Designing a nanobody against a DUF4065 domain-containing protein

The target is a DUF4065 domain-containing protein from Bacillota.

Target sequence: MGNEYNVLDIAKYVIYYCTKKGYLITNLKLQKILYFIQAIFLVNTGSPCFKEEIEAWDFGPVVPEVYHEYKFFGNSNIFLEDEDIPYINKEDKKLMKSMIDECSDYSAAELVSLTHKQAPWKKAYKKYYNNVISKESIREYFED

Starting nanobody, numbered sequentially along the chain: EVQLVESGGGLVQAGGSLRLSCVASGIPIYFRKFAWYRQPPGNERDWVATIQFKDTDYADSVKGRFTVSRDNAKNTLYLQMNSLEPEDTATYYCWDDRKKIWGQGTLVTVSS

Folding the sequences together gives this model.
């Protein structure tokens, strides 16, 4: 309950931060960043960043609500320059920024390839199904 | 500014064990690919092991004896070296595969 956010607010923050930093971001890359943000929250805080489920799609983990929100952009870069950003507490924001910075060093294709090699997506993925990648499988793989 | 700092090297008798550490600063290490290399005296650097999350790979000469791991909370990579042989004597380096950056190295000497 403590740090749970609405995933659309987190997506908006990610896009805003990328815009401010000059990081290019597409809908595809946004999905991978949200997946890794969820992973780092599960491991570092013990709680999910957002409650919404992540599904195993052909091109890696996807948060369907966010995917459909930004589907209209197709494969174009997404920008957010307006000042209507959601509130995120200082500690959570620091954790998110760290993960966004790391992901921004990689292309969307590289992040897709990374997720395809990892157990959470591999164990959940089945062609023609949108199986949930459980929070527990994510935690189990990323915790050390 | 990205830095990698190795430590934990020293003198050990054959059959012994050492654990090397590589502390990364200026870079998040959550899913970044890192490697350990070693440079025997008078020789070139040889690949030892690679780690990316839980995905690991090892040179044939160290399989079963060396284990690479990471502690993301401490931003630290480890190389656990067991059943050491004199041929393992080298300066050991950690390597950020993405940024092409080396640490300064830590010397391991294995005596017979």
């Amino acid at each position: 309950m403590g740090n749970e956010y609405n995933v659309l607010d987190i997506a908006k923050y990610v896009i805003y931060y990328c815009t401010k930093k000059g990081y290019l971001i597409t809908n595809l890359k946004l999905q991978k960043i949200l997946y890794f943000i969820q992973a780092i929250f599960l491991v570092n805080t013990g709680s999910p960043c957002f409650k919404e489920e992540i599904e195993a799609w052909d091109f890696g983990p996807v948060v369907p609500e966010v995917y459909h929100e930004y589907k209209f952009f197709g494969n174009s870069n997404i920008f957010l320059e307006d000042e209507d950003i959601p509130y995120i507490n200082k500690e959570d924001k620091k954790l998110m920024k760290s993960m966004i910075d790391e992901c921004s060093d990689y292309s969307a294709a590289e992040l897709v390839s990374l997720t395809h090699k990892q157990a959470p997506w591999k164990k959940a993925y089945k062609k023609y199904y949108n199986n949930v990648i459980s929070k527990e499988s994510i935690r189990e793989y990323f915790e050390d | 500014e990205v830095q990698l700092v190795e430590s934990g090297g020293g003198l050990v008798q054959a059959g012994g064990s050492l654990r090397l550490s590589c502390v990364a600063s200026g870079i998040p290490i959550y899913f970044r690919k890192f490697a350990w290399y070693r440079q025997p005296p008078g020789n070139e650097r040889d690949w030892v092991a690679t780690i990316q999350f839980k995905d690991t790979d090892y040179a044939d000469s160290v399989k079963g004896r060396f284990t690479v791991s990471r502690d993301n909370a401490k931003n630290t990579l480890y190389l656990q070296m067991n059943s050491l042989e004199p041929e393992d004597t080298a300066t050991y380096y950690c390597w950020d595969d993405r940024k092409k950056i080396w640490g300064q190295g830590t010397l391991v000497t294995v005596s017979s």

All structures here are predictions, and every verdict on binding is computed from their interfaces rather than measured.

The first design makes the change F53V in the nanobody's CDR2, and predicted binding is stronger. The phenylalanine lay against target F36, Q118, Y141 and F142, whereas valine keeps only Y141 and F142. Some backbone hydrogen bonds to target E102 and E140 disappear, while binder Y30 gains a hydrogen bond to target N44 and framework residue R70 gains one to the backbone of F142. The smaller side chain may let the nanobody settle more comfortably, even with binder D71 now near the like-charged target D144. This design becomes the incumbent.

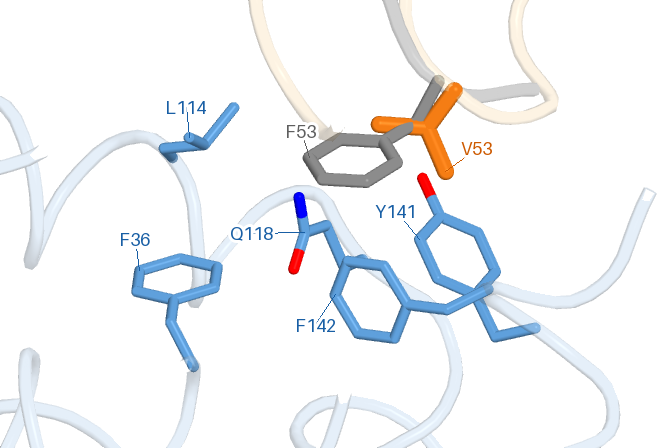
F53V beside target F36, L114, Q118, Y141 and F142, with the old side chain in gray, the new one in orange and target residues in blue. In every panel, a dashed line is a polar contact in that particular model; the description keeps to bonds found in a majority of the models.

Next comes F31D in CDR1, which is computed to be highly unfavorable. Binder F31 sits in a largely hydrophobic pocket formed by target F36, M99, E102, C103, Y106, L111 and L114. With aspartate, no reliable binding arrangement emerges. Burying a negative charge there, next to E102, would probably be costly, as would giving up the ring.

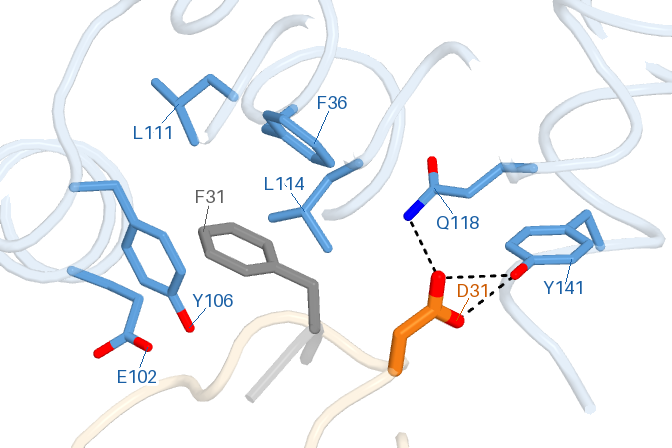
F31D with target F36, E102, Y106, L111, L114, Q118 and Y141.

I29K, also in CDR1, leaves predicted binding about the same. The isoleucine had no consistent contact with the target. Lysine reaches target E102, and the backbones of binder Y30 and F31 regain hydrogen bonds to that residue. However, binder P28 loses E102, and R70 and N72 lose their bonds to the target F142 backbone. The gains and losses seem to cancel, and the incumbent stays.

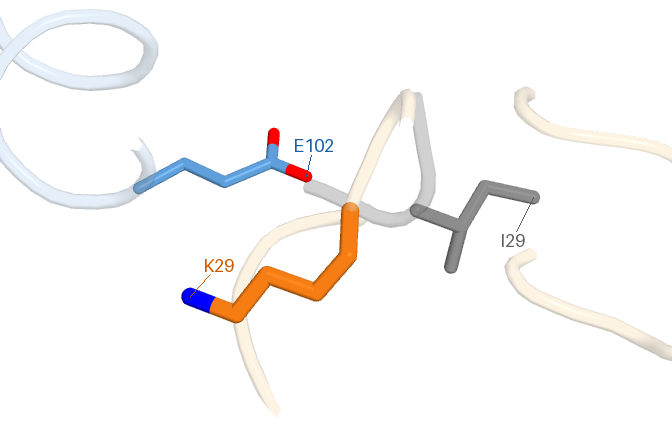
I29K next to target E102.

With F31W, the predicted effect is negative. Tryptophan occupies most of the same pocket but misses target L111. Nearby, binder P28 comes away from target E102, and binder R32 loses its salt bridge to D105. The larger ring probably fits less well and nudges the loop aside, so being aromatic is not enough here.

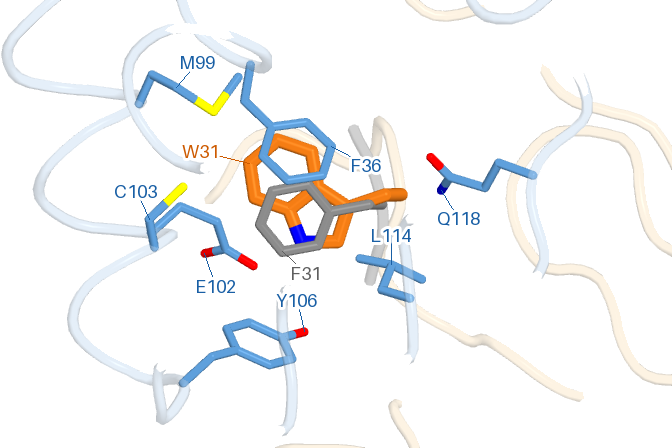
F31W among target F36, M99, E102, C103, Y106, L114 and Q118.

In CDR3, R98I is predicted to diminish binding. The arginine rests against target D105 and Y106, hydrogen-bonds to the D105 backbone and forms a salt bridge with E110. Isoleucine still touches D105 and Y106 but can make neither polar interaction, and binder R70 also loses its bond to target F142. This acidic patch appears to want more than nonpolar contact.

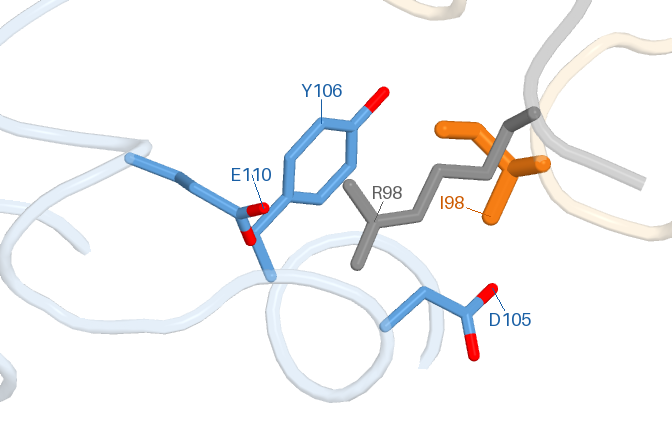
R98I with target D105, Y106 and E110.

Back in CDR1, Y30F is predicted to stabilize the complex. The tyrosine touched target I40 and M99 and hydrogen-bonded to N44. Phenylalanine gives up that bond but adds contacts with A39, V43 and F142, suggesting that the ring nestles further into this hydrophobic surface without its hydroxyl. Binder R70 also gains a salt bridge to target D144. Those gains apparently outweigh a few losses, including F31's contact with target L111 and R32's salt bridge to D105. The incumbent now carries Y30F+F53V.

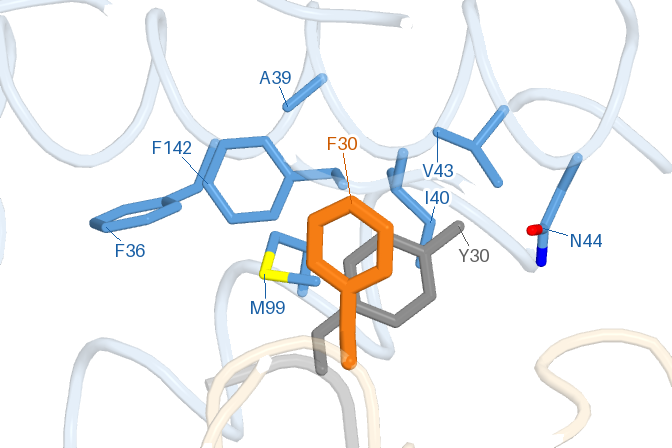
Y30F among target F36, A39, I40, V43, N44, M99 and F142.

The pair K54E+R98W, in CDR2 and CDR3, makes predicted binding much weaker. In the incumbent, binder K54 lies along target Y141 and hydrogen-bonds to the backbone of E143 and D144, while R98 forms salt bridges with D105 and E110. The variant has no dependable placement on the target. Both changes remove a positive charge facing acidic residues, and one adds a negative charge, which is a plausible cause, though their shares cannot be separated.

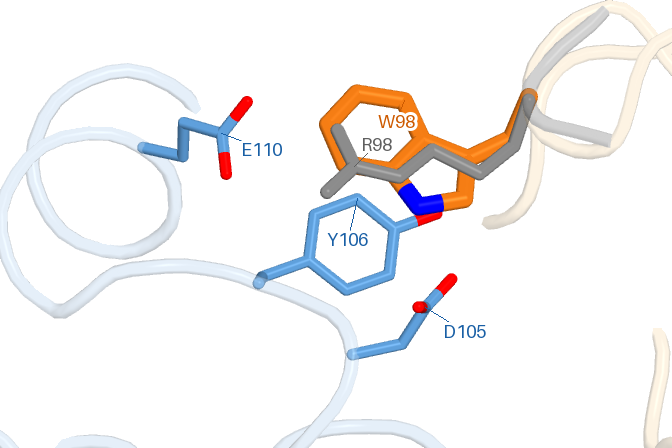
The R98W change near target D105, Y106 and E110, with the two designs superimposed.

P28D in CDR1 is predicted to destabilize the complex severely. The proline rested on target E102. In the new model the nanobody binds in a different orientation, with the aspartate hydrogen-bonding to target Q118 and Y141. Repulsion from E102 might contribute, but the new contacts belong to another arrangement and say little about why the original one is lost.

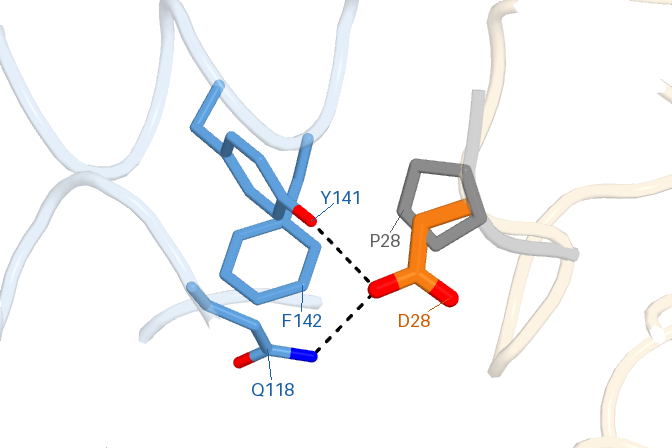
P28D with target Q118, Y141 and F142, shown with the two designs superimposed.

For F31W+K54Y, the predicted effect is strongly negative. No trustworthy complex is modelled, so there are no new contacts to set against F31's place in the pocket or K54's bonds to the backbone of target E143 and D144. F31W alone was already computed to be unfavorable on an earlier incumbent. Removing the lysine's charge may compound that, but K54Y is not tested separately.

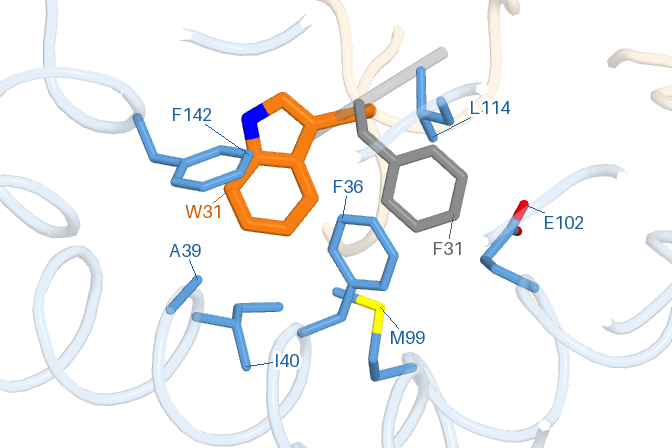
The F31W change with target F36, A39, I40, M99, E102, L114 and F142.

Combining R32N+R98Y, in CDR1 and CDR3, gives weaker predicted binding. Binder N32 hydrogen-bonds to target E102 and Y106, where the arginine had a salt bridge to E102. Binder Y98 keeps the bond to the target D105 backbone and hydrogen-bonds to E110, but the salt bridges to both residues are gone. Neutral hydrogen bonds seem a poor substitute for charge pairing here, although either change could account for most of the loss.

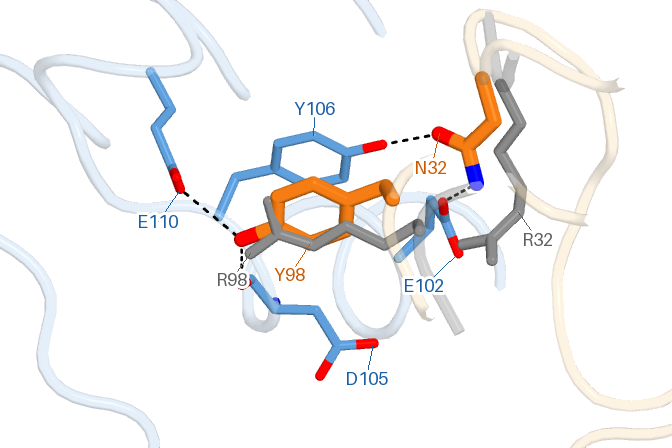
R32N+R98Y with target E102, D105, Y106 and E110.

V53W in CDR2 is computed to be very unfavorable. Tryptophan keeps the valine's contacts with target Y141 and F142 and adds a hydrogen bond to the Y141 backbone. CDR1 even gains backbone bonds to target E102, but binder F30 loses A39 and V43, and R32 no longer rests on E102. The bulk at position 53 probably disturbs the seating of the neighboring loop, which fits the earlier preference for valine over phenylalanine.

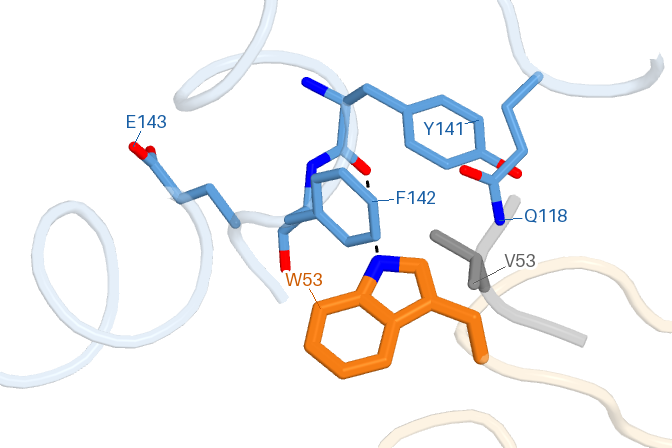
V53W beside target Q118, Y141, F142 and E143.

P28S+R98K, spanning CDR1 and CDR3, is predicted to boost binding. Serine keeps the contact with target E102 and adds a backbone hydrogen bond to it, something proline's nitrogen cannot donate. Lysine retains the bond to the target D105 backbone and the salt bridge to E110, and it lies against D105 and Y106 without the arginine's salt bridge to D105. Binder R32 picks up a bridge to D105, and F31 regains L111. Neither change can be credited alone, and both join Y30F+F53V in the new incumbent.

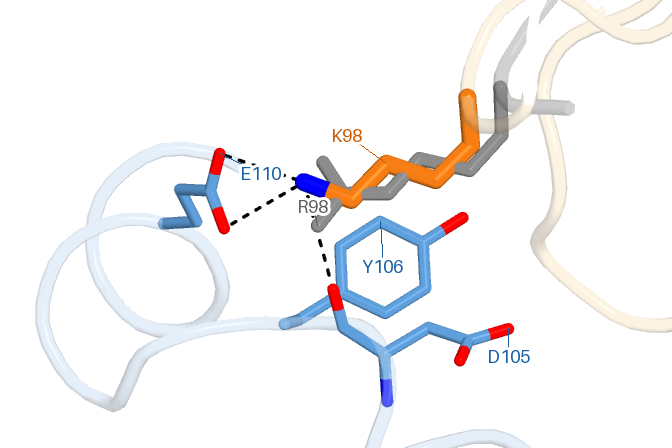
The R98K change with target D105, Y106 and E110.

With F31S+D55E, predicted binding is weaker. Binder S31 hydrogen-bonds to target E102 but keeps only F36 among its hydrophobic neighbors. Binder S28 loses its hold on E102, as does R32's salt bridge. Position 55 in CDR2 stays peripheral, with aspartate grazing target Y141 and glutamate grazing K117 and Y141. The emptied pocket is the likelier cause, though the pair does not isolate it.

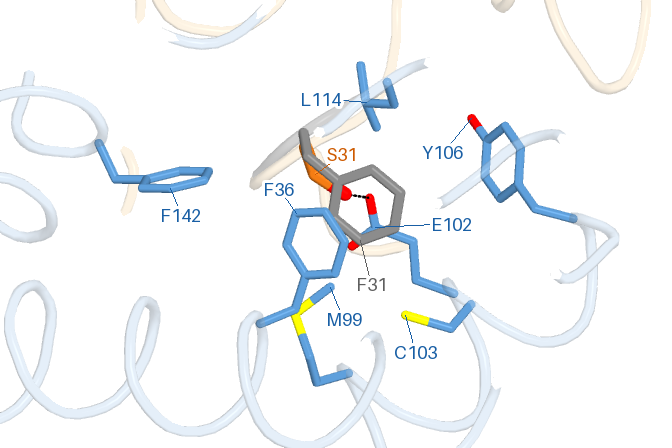
The F31S change among target F36, M99, E102, C103, Y106, L114 and F142.

R32H+K54R is predicted to destabilize the complex. Binder H32 trades the arginine's salt bridges to target E102 and D105 for hydrogen bonds to E102 and Y106, and F31 loses L111. Binder R54 remains against target Y141 and extends the lysine's bonding to the E143 backbone to include E140, Y141 and D144. That richer network does not make the pair favorable overall.

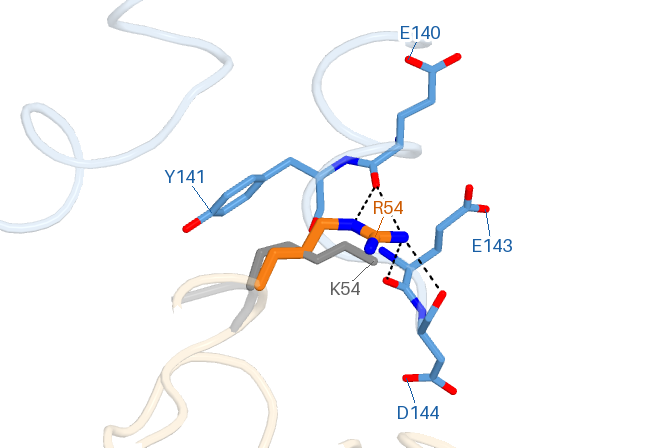
The K54R change with target E140, Y141, E143 and D144.

R32H on its own also has a negative predicted effect. Histidine again hydrogen-bonds to target E102 and Y106, the salt bridges again vanish, and binder F31 again misses L111. This change could therefore explain the previous result without any harm from K54R. Histidine is shorter than arginine and mostly uncharged at neutral pH, so it probably pairs poorly with E102 and D105.

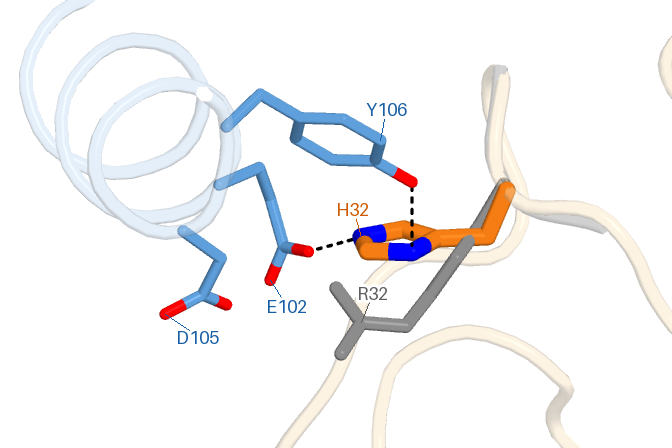
R32H next to target E102, D105 and Y106.

S28T+Q52R makes little difference to predicted binding. Binder T28 still touches target E102 but lacks the serine's backbone hydrogen bond. In CDR2, Q52 only brushed target L114 and Y141, while arginine makes firmer contact with L114. The changes may each be minor or may offset one another, and the incumbent is kept.

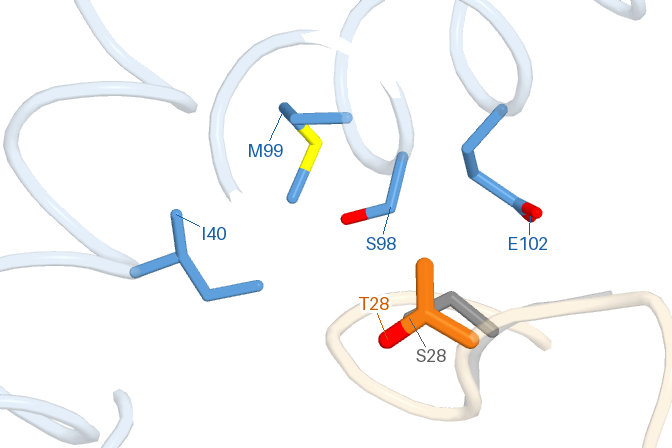
The S28T change with target I40, S98, M99 and E102.

The design with F31V+K99H is computed to be unfavorable. Valine is hydrophobic but short, and of the target pocket it reaches only F36 and E102. In CDR3, histidine replaces K99's salt bridge to target D105 with a hydrogen bond. Both the underfilled pocket and the lost charge could contribute, in unknown proportions.

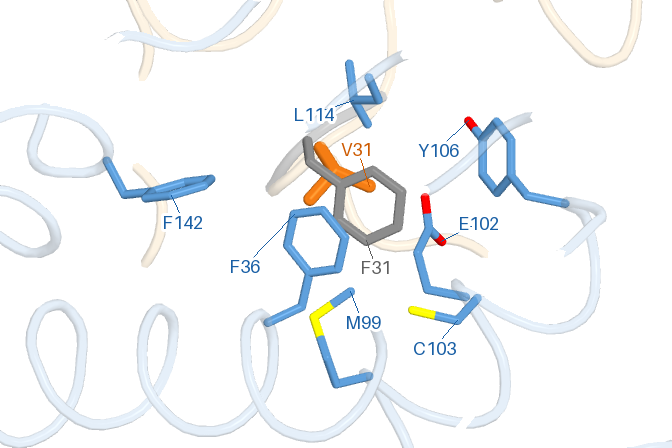
The F31V change among target F36, M99, E102, C103, Y106, L114 and F142.

S28N+D55P is predicted to diminish binding sharply. The nanobody adopts a different orientation, with binder N28 against target Y141 instead of E102, and P55 just skimming S98 where aspartate skimmed Y141. Proline could distort CDR2. On the other hand, aspartate at position 28 also moved the nanobody, so a side chain of that shape may fit poorly even when uncharged. The contacts do not settle the question.

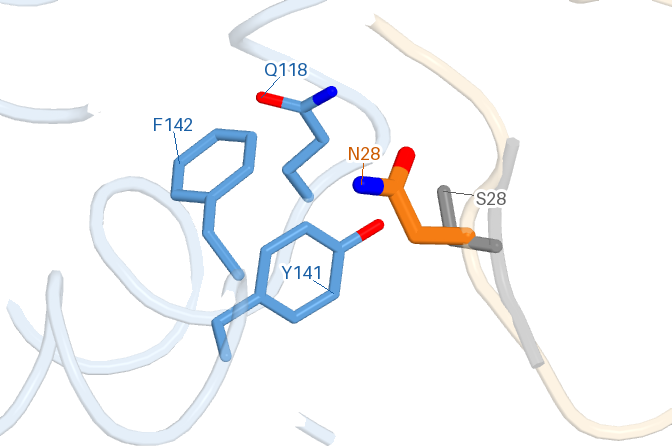
The S28N change with target Q118, Y141 and F142, shown with the two designs superimposed.

The best design overall carries P28S+Y30F+F53V+R98K. Its predicted binding is much stronger than that of the starting nanobody, and its interface is modelled with confidence.

Final sequence: EVQLVESGGGLVQAGGSLRLSCVASGISIFFRKFAWYRQPPGNERDWVATIQVKDTDYADSVKGRFTVSRDNAKNTLYLQMNSLEPEDTATYYCWDDKKKIWGQGTLVTVSS

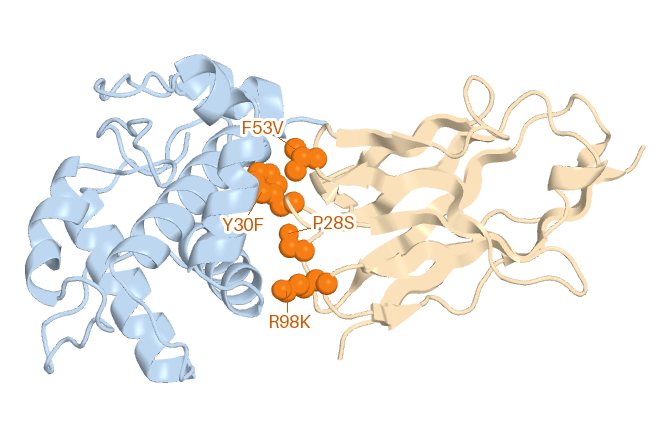
The whole final complex, with the target in pale blue, the binder in pale orange and the side chains that differ from the start as orange spheres.

For this target, the predictions favor a hydrophobic core built from two binder phenylalanines. F31 fills the pocket lined by target F36, M99, C103, Y106, L111 and L114, and every design that replaces it fares worse. F30 covers target A39, I40, V43, M99 and F142, and it does better than tyrosine. Against target Y141 and F142, binder position 53 prefers a compact valine to a large aromatic ring.

Around that core, the predictions favor positive charges facing the target's acidic residues. Binder R32 pairs with E102 and D105, K98 with E110, and K99 with D105, while K54 bonds to the E143 backbone. The evidence is most direct at positions 32 and 98, since 54 and 99 change only in pairs. Framework residues R70 and N72 also hold target F142 and D144 in the model, though neither is varied. At binder position 28, a small serine or threonine suits the spot beside E102.

The things to avoid, as computed, are aspartate at binder position 28 or 31, tryptophan at 31 or 53, and giving up the basic side chains for neutral or acidic ones, even when the replacement offers new hydrogen bonds.